Researcher: The target is Cyclic-phosphate processing Receiver domain-containing protein: MQEKINLYVDDLRDCPEGFVIAHTVEHAKYYLQNFQINVLSLDHDLGTDDQGNLLPTGYDLIKHICEYGLRIEKIYLHTDNAVGRENMYQTLLGAQRRGFIDKDIKIYNYSVTPNKYS

The starting nanobody, numbered sequentially along its chain, is: EVQLLESGGGEVQPGGSLRLSCAASGFIFDNTILSWYRQAPGKQREWVSVISYEGNSGYAESVKGRFTISRDNAKNTLYLQMSSLRAEDTAVYYCARQRVGGSRGGGQSWGQGTLVTVKP

Modeller: All structures and outcomes here are computed predictions, plausible but unconfirmed by measurement.

Researcher: What would you expect from the swaps R104->E/G105->P in the binder's CDR3 loop?

Modeller: Probably stronger binding than the start, so both carry forward. Each old residue grazes target E17, and afterwards only P105 does. Glutamate may turn away from the like charge and proline may stiffen the loop, but no new contact explains the gain.

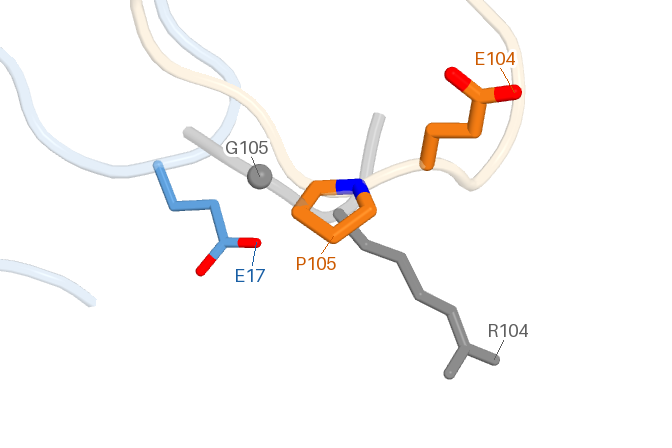
R104->E/G105->P near target E17, with old side chains gray, new ones orange and target residues blue. Only one of the repeated predictions is pictured each time, with dashes for its possible hydrogen bonds; the discussion ignores those that don't recur across predictions.

Researcher: How does affinity change with S52->T/G58->Q in CDR2?

Modeller: Predicted affinity falls sharply from the best design so far, and the binder cannot be placed reliably. Binder S52 normally makes a backbone hydrogen bond with target Y30 and rests against F35, while binder G58 skims target Y30. Either larger residue might crowd this patch.

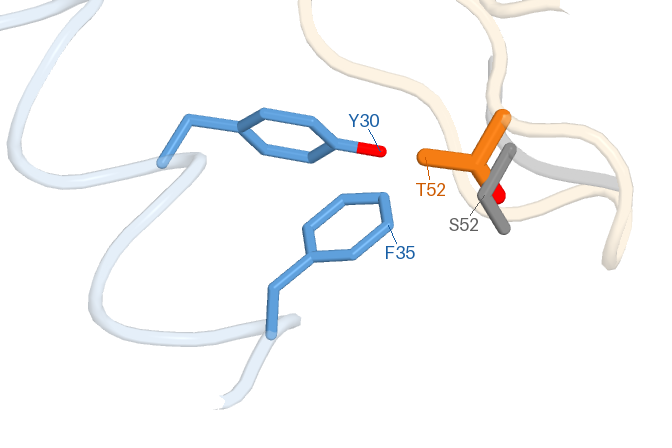
S52->T with target Y30 and F35.

Researcher: Does I33->T/V100->S raise, lower or preserve binding?

Modeller: It greatly lowers predicted binding, leaving no dependable pose. Beforehand, I33 in CDR1 lies against target Y31 and F35, and V100 in CDR3 against target E3, I5 and F35. Two polar replacements plausibly cover this largely hydrophobic surface less well.

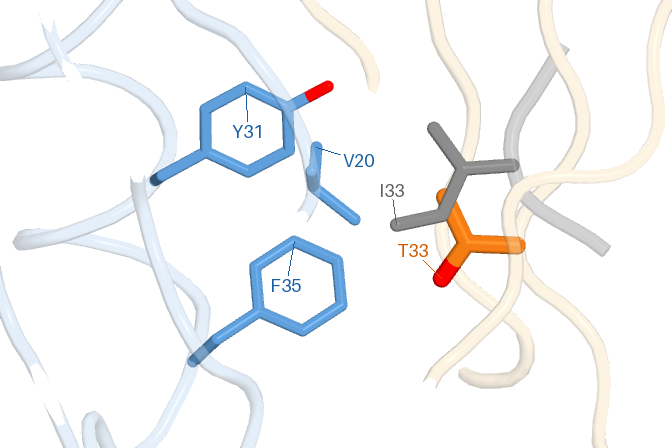
I33->T with target V20, Y31 and F35.

Researcher: Is N56->H/V100->D/G101->N expected to keep, gain or lose binding?

Modeller: It is expected to lose a great deal. Binder H56 keeps the backbone hydrogen bond with target Y30 but drops asparagine's bond to N34. Both CDR3 positions let go of target E3, which may repel the new aspartate, and valine's hydrophobic contacts go too.

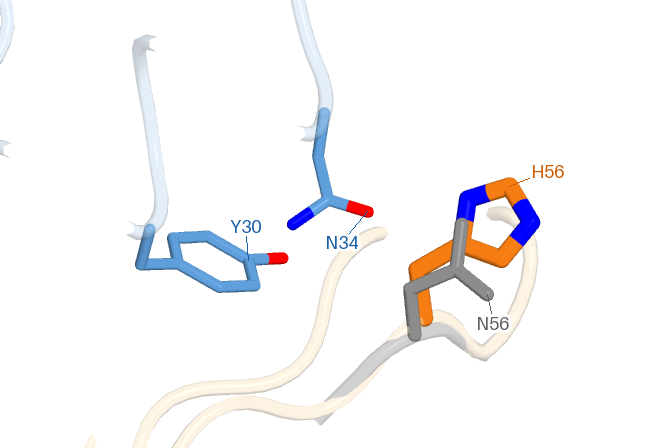
N56->H with target Y30 and N34.

Researcher: Does N56->M/G107->E gain or lose affinity against the best design so far?

Modeller: It loses heavily in the prediction. Methionine keeps the backbone bond with target Y30 and leans on N34 without hydrogen bonding to it. Binder position 107 gives up faint contact with target C15 and F19. Either swap could be responsible.

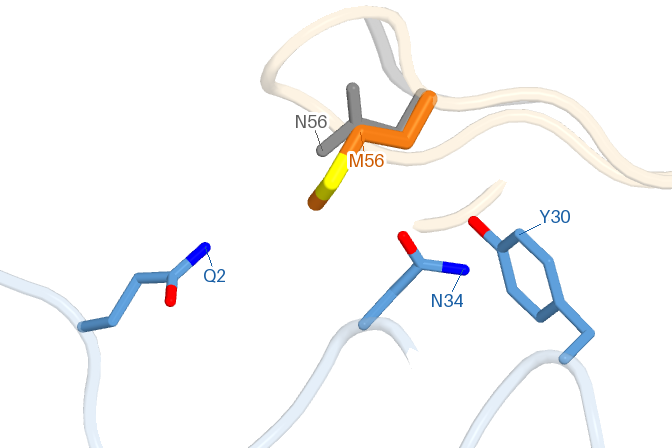
N56->M with target Q2, Y30 and N34.

Researcher: What would you expect from Y53->K/G107->M?

Modeller: Expect roughly unchanged binding, so neither swap is kept. Binder position 53 trades packing against target F35 for a salt bridge to E3, perhaps an even exchange. The methionine finds no lasting partner.

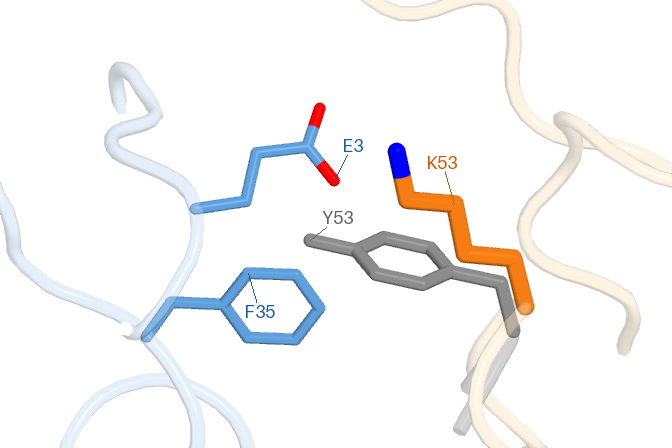
Y53->K with target E3 and F35.

Researcher: Describe the change from S52->D/V100->S.

Modeller: Predicted affinity holds steady, and the design is set aside. Aspartate keeps serine's contacts and adds a hydrogen bond and packing with target Y30, while binder S100 only brushes target E3 and I5. This casts suspicion on I33->T in the earlier pairing, although aspartate could be masking a cost here.

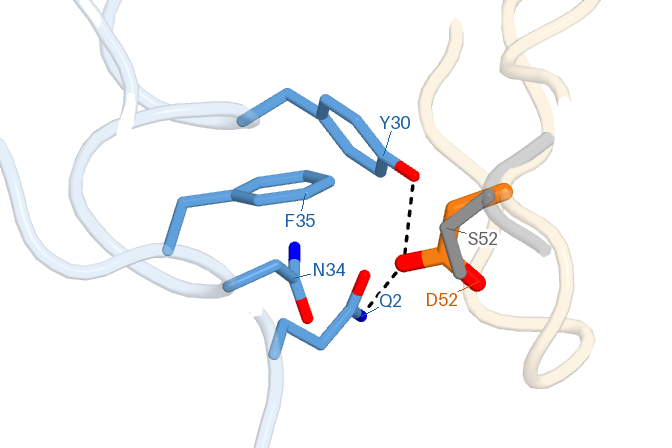
S52->D with target Q2, Y30, N34 and F35.

Researcher: Does I33->F/V50->F raise, lower or preserve binding?

Modeller: It lowers modelled binding severely, with no trustworthy placement. Binder I33 and V50 already fit against the target's aromatic cluster of Y30, Y31 and F35, so there may be no room for two more rings.

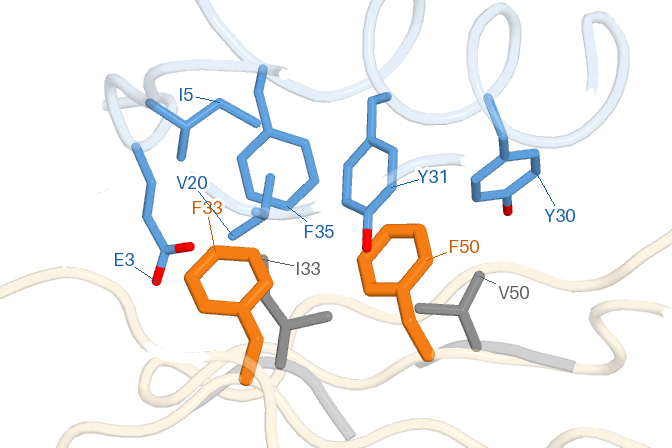
I33->F/V50->F with target V20, Y30, Y31 and F35.

Researcher: Should S52->M/Q108->M keep, gain or lose binding?

Modeller: A large loss is predicted. Binder S52 ordinarily meets target Y30 and F35, and binder Q108 meets target I21. Methionine may be too long for position 52, but the new pose is too uncertain to tell.

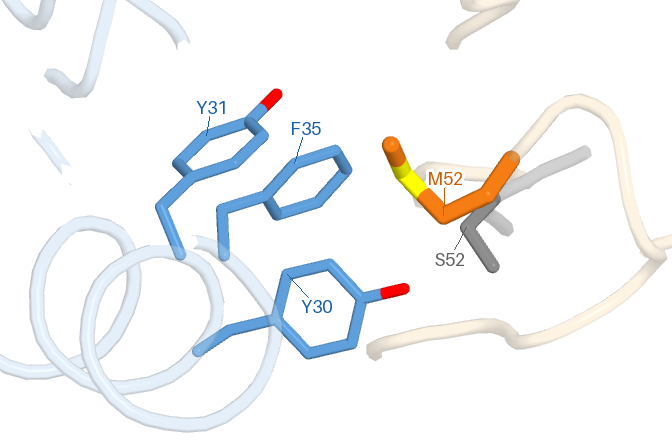
S52->M with target Y30, Y31 and F35.

Researcher: Does I51->V/V100->I/P105->A gain or lose affinity?

Modeller: Neither, by prediction, so the best design so far stands. Binder position 51 still skims target Y30. Isoleucine at 100 retains target I5 and F35 but not E3, and position 105 moves its light touch from target E17 to G18 and F19.

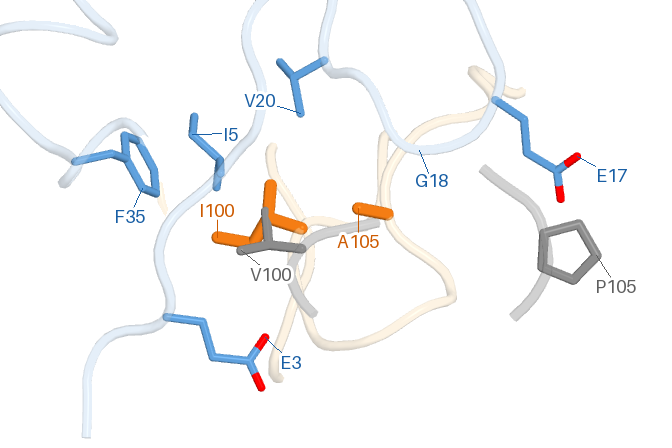
V100->I/P105->A with target E3, I5, E17, G18 and F35.

Researcher: What would you expect from Q98->E/Q108->A?

Modeller: Expect much the same binding, and neither is adopted. Binder Q98 lies against target V20 and hydrogen bonds to Y31 and the I21 backbone, whereas glutamate only grazes V20 and Y31. Alanine loses target I21, and binder Y37 leaves target H23. The contacts don't explain why this costs so little.

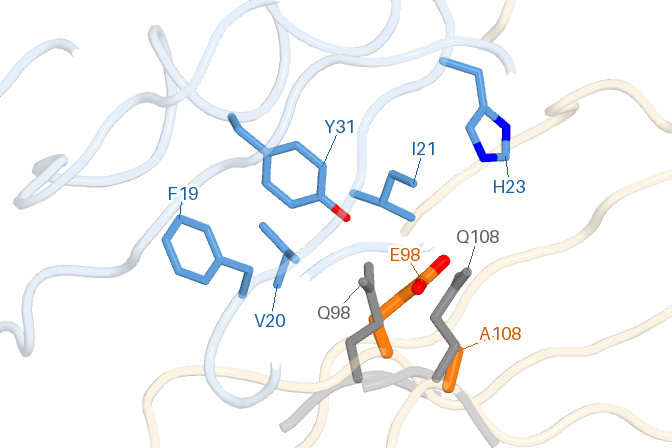
Q98->E/Q108->A with target V20, I21, H23 and Y31.

Researcher: How does affinity respond to Y53->S/S57->P/S103->G?

Modeller: Predicted affinity rises, making this the best design so far. Binder position 53 gives up target F35 and just reaches E3, while position 57 still skims target Y30. Binder G103 now brushes target E17, and binder I33 gains packing against target V20. The loops may settle more comfortably, but no single swap can take the credit.

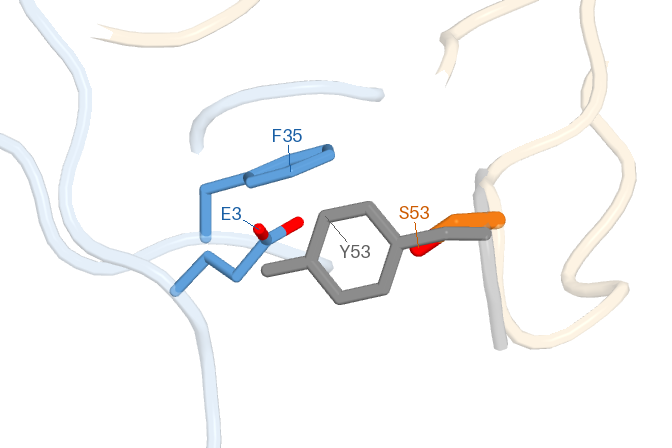
Y53->S with target E3 and F35.

Researcher: Does Q98->V/G103->Y raise, lower or preserve that design's binding?

Modeller: It lowers predicted binding. Valine still meets target V20, but cannot make glutamine's hydrogen bonds to I21 and Y31. The tyrosine, like glycine, only grazes target E17. Binder I33 also loses target V20 and Y31, and binder W47 loses target E26.

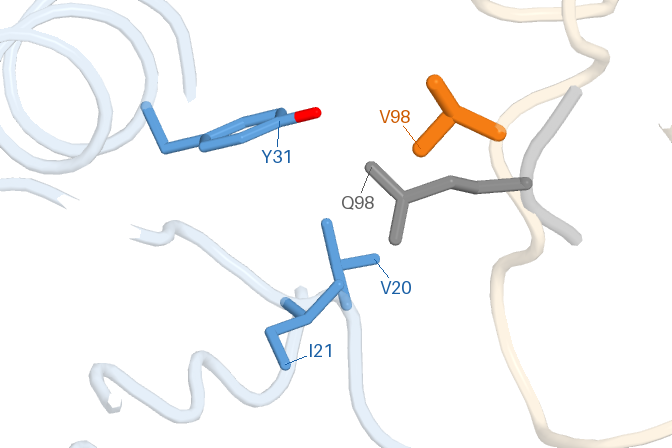
Q98->V with target V20, I21 and Y31.

Researcher: Is N56->D/Q108->G likely to keep, gain or lose binding?

Modeller: It is expected to lose binding. Aspartate retains the backbone bond with target Y30 but not the bond to N34, perhaps because it lacks asparagine's donor group. Glycine leaves target I21 uncovered, the binder shifts, and its I33 parts from target V20.

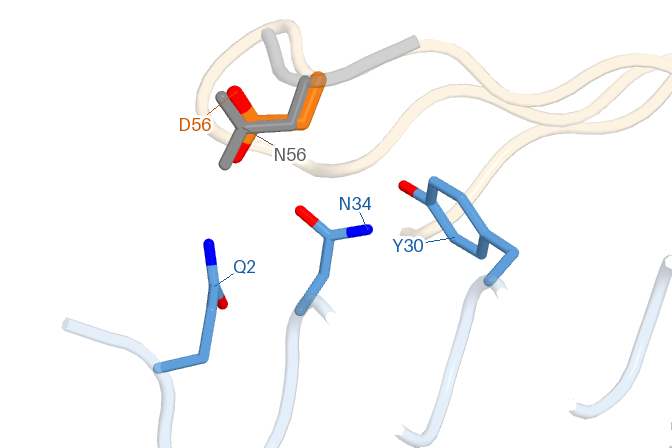
N56->D with target Q2, Y30 and N34.

Researcher: Does G58->W/G102->Y/Q108->I gain or lose affinity?

Modeller: It loses much of its predicted affinity, and no reliable pose emerges. Binder G58 and G102 sit at the edge of target Y30 and G18, respectively, where large rings could clash or restrict the backbone. Whether isoleucine would keep glutamine's contact with target I21 is unclear.

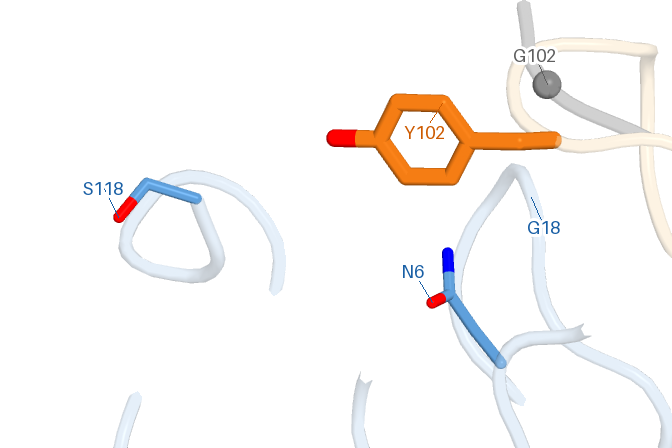
G102->Y laid onto the earlier design's pose, with target N6, G18 and S118.

Researcher: What would you expect from I33->Y/S52->T/G102->D?

Modeller: Expect far weaker binding. Tyrosine keeps isoleucine's partners and adds a hydrogen bond to target E3, but binder positions 52 and 56 lose their backbone bonds with target Y30. The aspartate lands near the like charge of target E17. The binder also moves, and new framework contacts apparently fail to repay losses that include the salt bridge from its K43 to target D50.

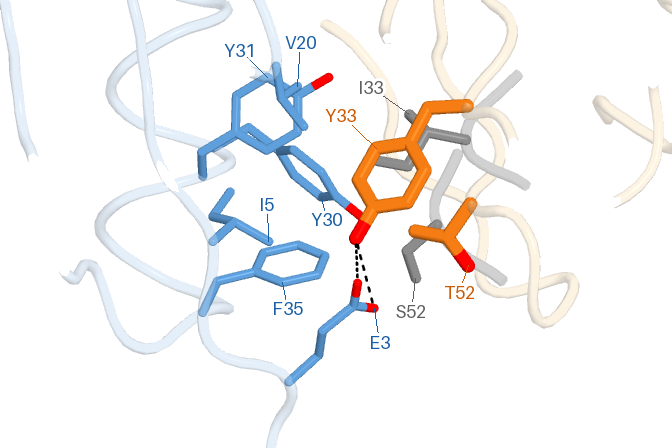
I33->Y/S52->T with target E3, V20, Y30, Y31 and F35.

Researcher: Describe the change from S52->D/Q98->E/V100->L.

Modeller: Predicted affinity holds level, so nothing carries forward. Aspartate preserves the contacts with target Y30 and F35, glutamate again loses glutamine's hydrogen bonds, and leucine stays peripheral. Binder Y37 trades its bond to target H23 for packing against H27, and binder R99 meets target E17, possibly offsetting the losses.

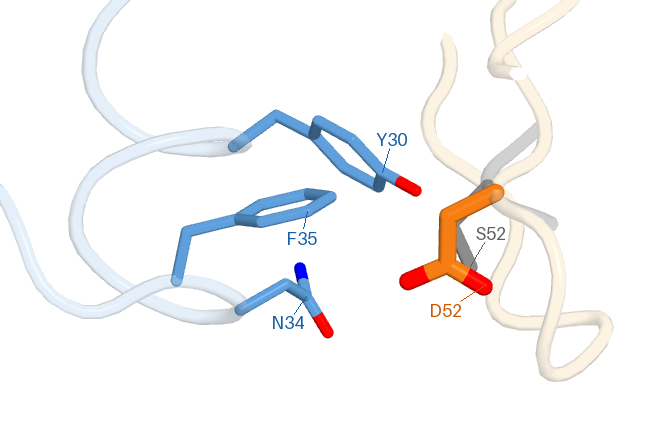
S52->D with target Y30, N34 and F35.

Researcher: Does Y59->R/Q98->L raise, lower or preserve binding?

Modeller: It lowers computed binding steeply. Binder position 59 hardly reaches target E26 either way. Leucine keeps target V20 without the bonds to I21 and Y31, and binder Y37 detaches from target H23. Designs with glutamate at 98 tolerate similar losses, so polarity may matter more there than any particular bond.

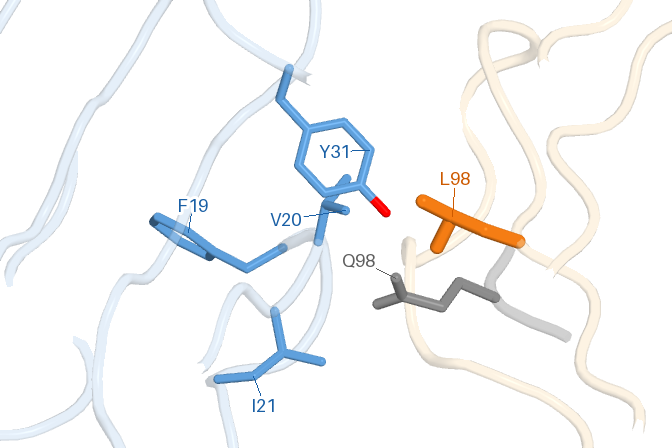
Q98->L with target F19, V20, I21 and Y31.

Researcher: Does R99->N/Q108->L gain or lose affinity against the best design so far?

Modeller: It gains predicted affinity, and both swaps are kept. Leucine takes over glutamine's contact with target I21, plausibly a better hydrophobic match, while binder position 99 moves its light touch from target V20 to F19. Binder V100 replaces I33 against target V20, and binder G103 gains a backbone hydrogen bond with target E17. The two swaps' contributions cannot be separated.

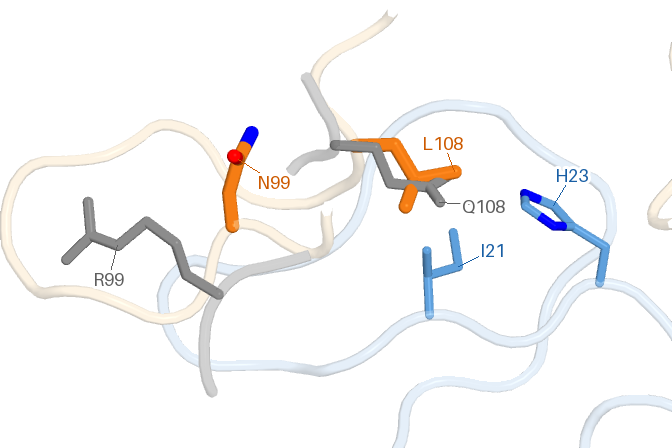
R99->N/Q108->L with target I21 and H23.

Researcher: Which design is best overall?

Modeller: The one carrying Y53->S/S57->P/R99->N/S103->G/R104->E/G105->P/Q108->L, which has a confidently modelled interface and is predicted to bind far better than the start.

Its sequence is: EVQLLESGGGEVQPGGSLRLSCAASGFIFDNTILSWYRQAPGKQREWVSVISSEGNPGYAESVKGRFTISRDNAKNTLYLQMSSLRAEDTAVYYCARQNVGGGEPGGLSWGQGTLVTVKP

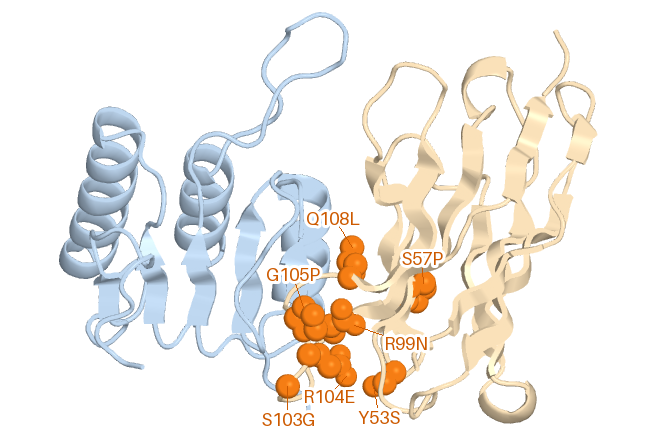
The final complex, with the target pale blue, the binder pale orange and side chains that differ from the start as orange spheres.

Researcher: What does this target want from a binder?

Modeller: The predictions favor modest hydrophobic side chains, binder I33 and V50, against the target helix bearing Y30 and Y31 and the adjoining F35. Beside them, they favor serine or aspartate at binder position 52 and asparagine at 56, with backbone hydrogen bonds to target Y30.

Along the target strand at V20 and I21, they favor a polar residue at binder position 98, where glutamine makes the fullest contacts, flanked by hydrophobic V100 and L108. The binder's framework takes part too, though these positions are never varied: aromatic Y37 meets target H23, W47 meets target E26 and H27, and positive K43 pairs with target D50.

The designs that fare badly suggest avoiding aromatic rings at binder positions 33 and 50, threonine or methionine at 52, replacements for N56 or the glycines at 58 and 102, and hydrophobic residues at 98. Since every swap comes with others, each of these preferences remains an inference.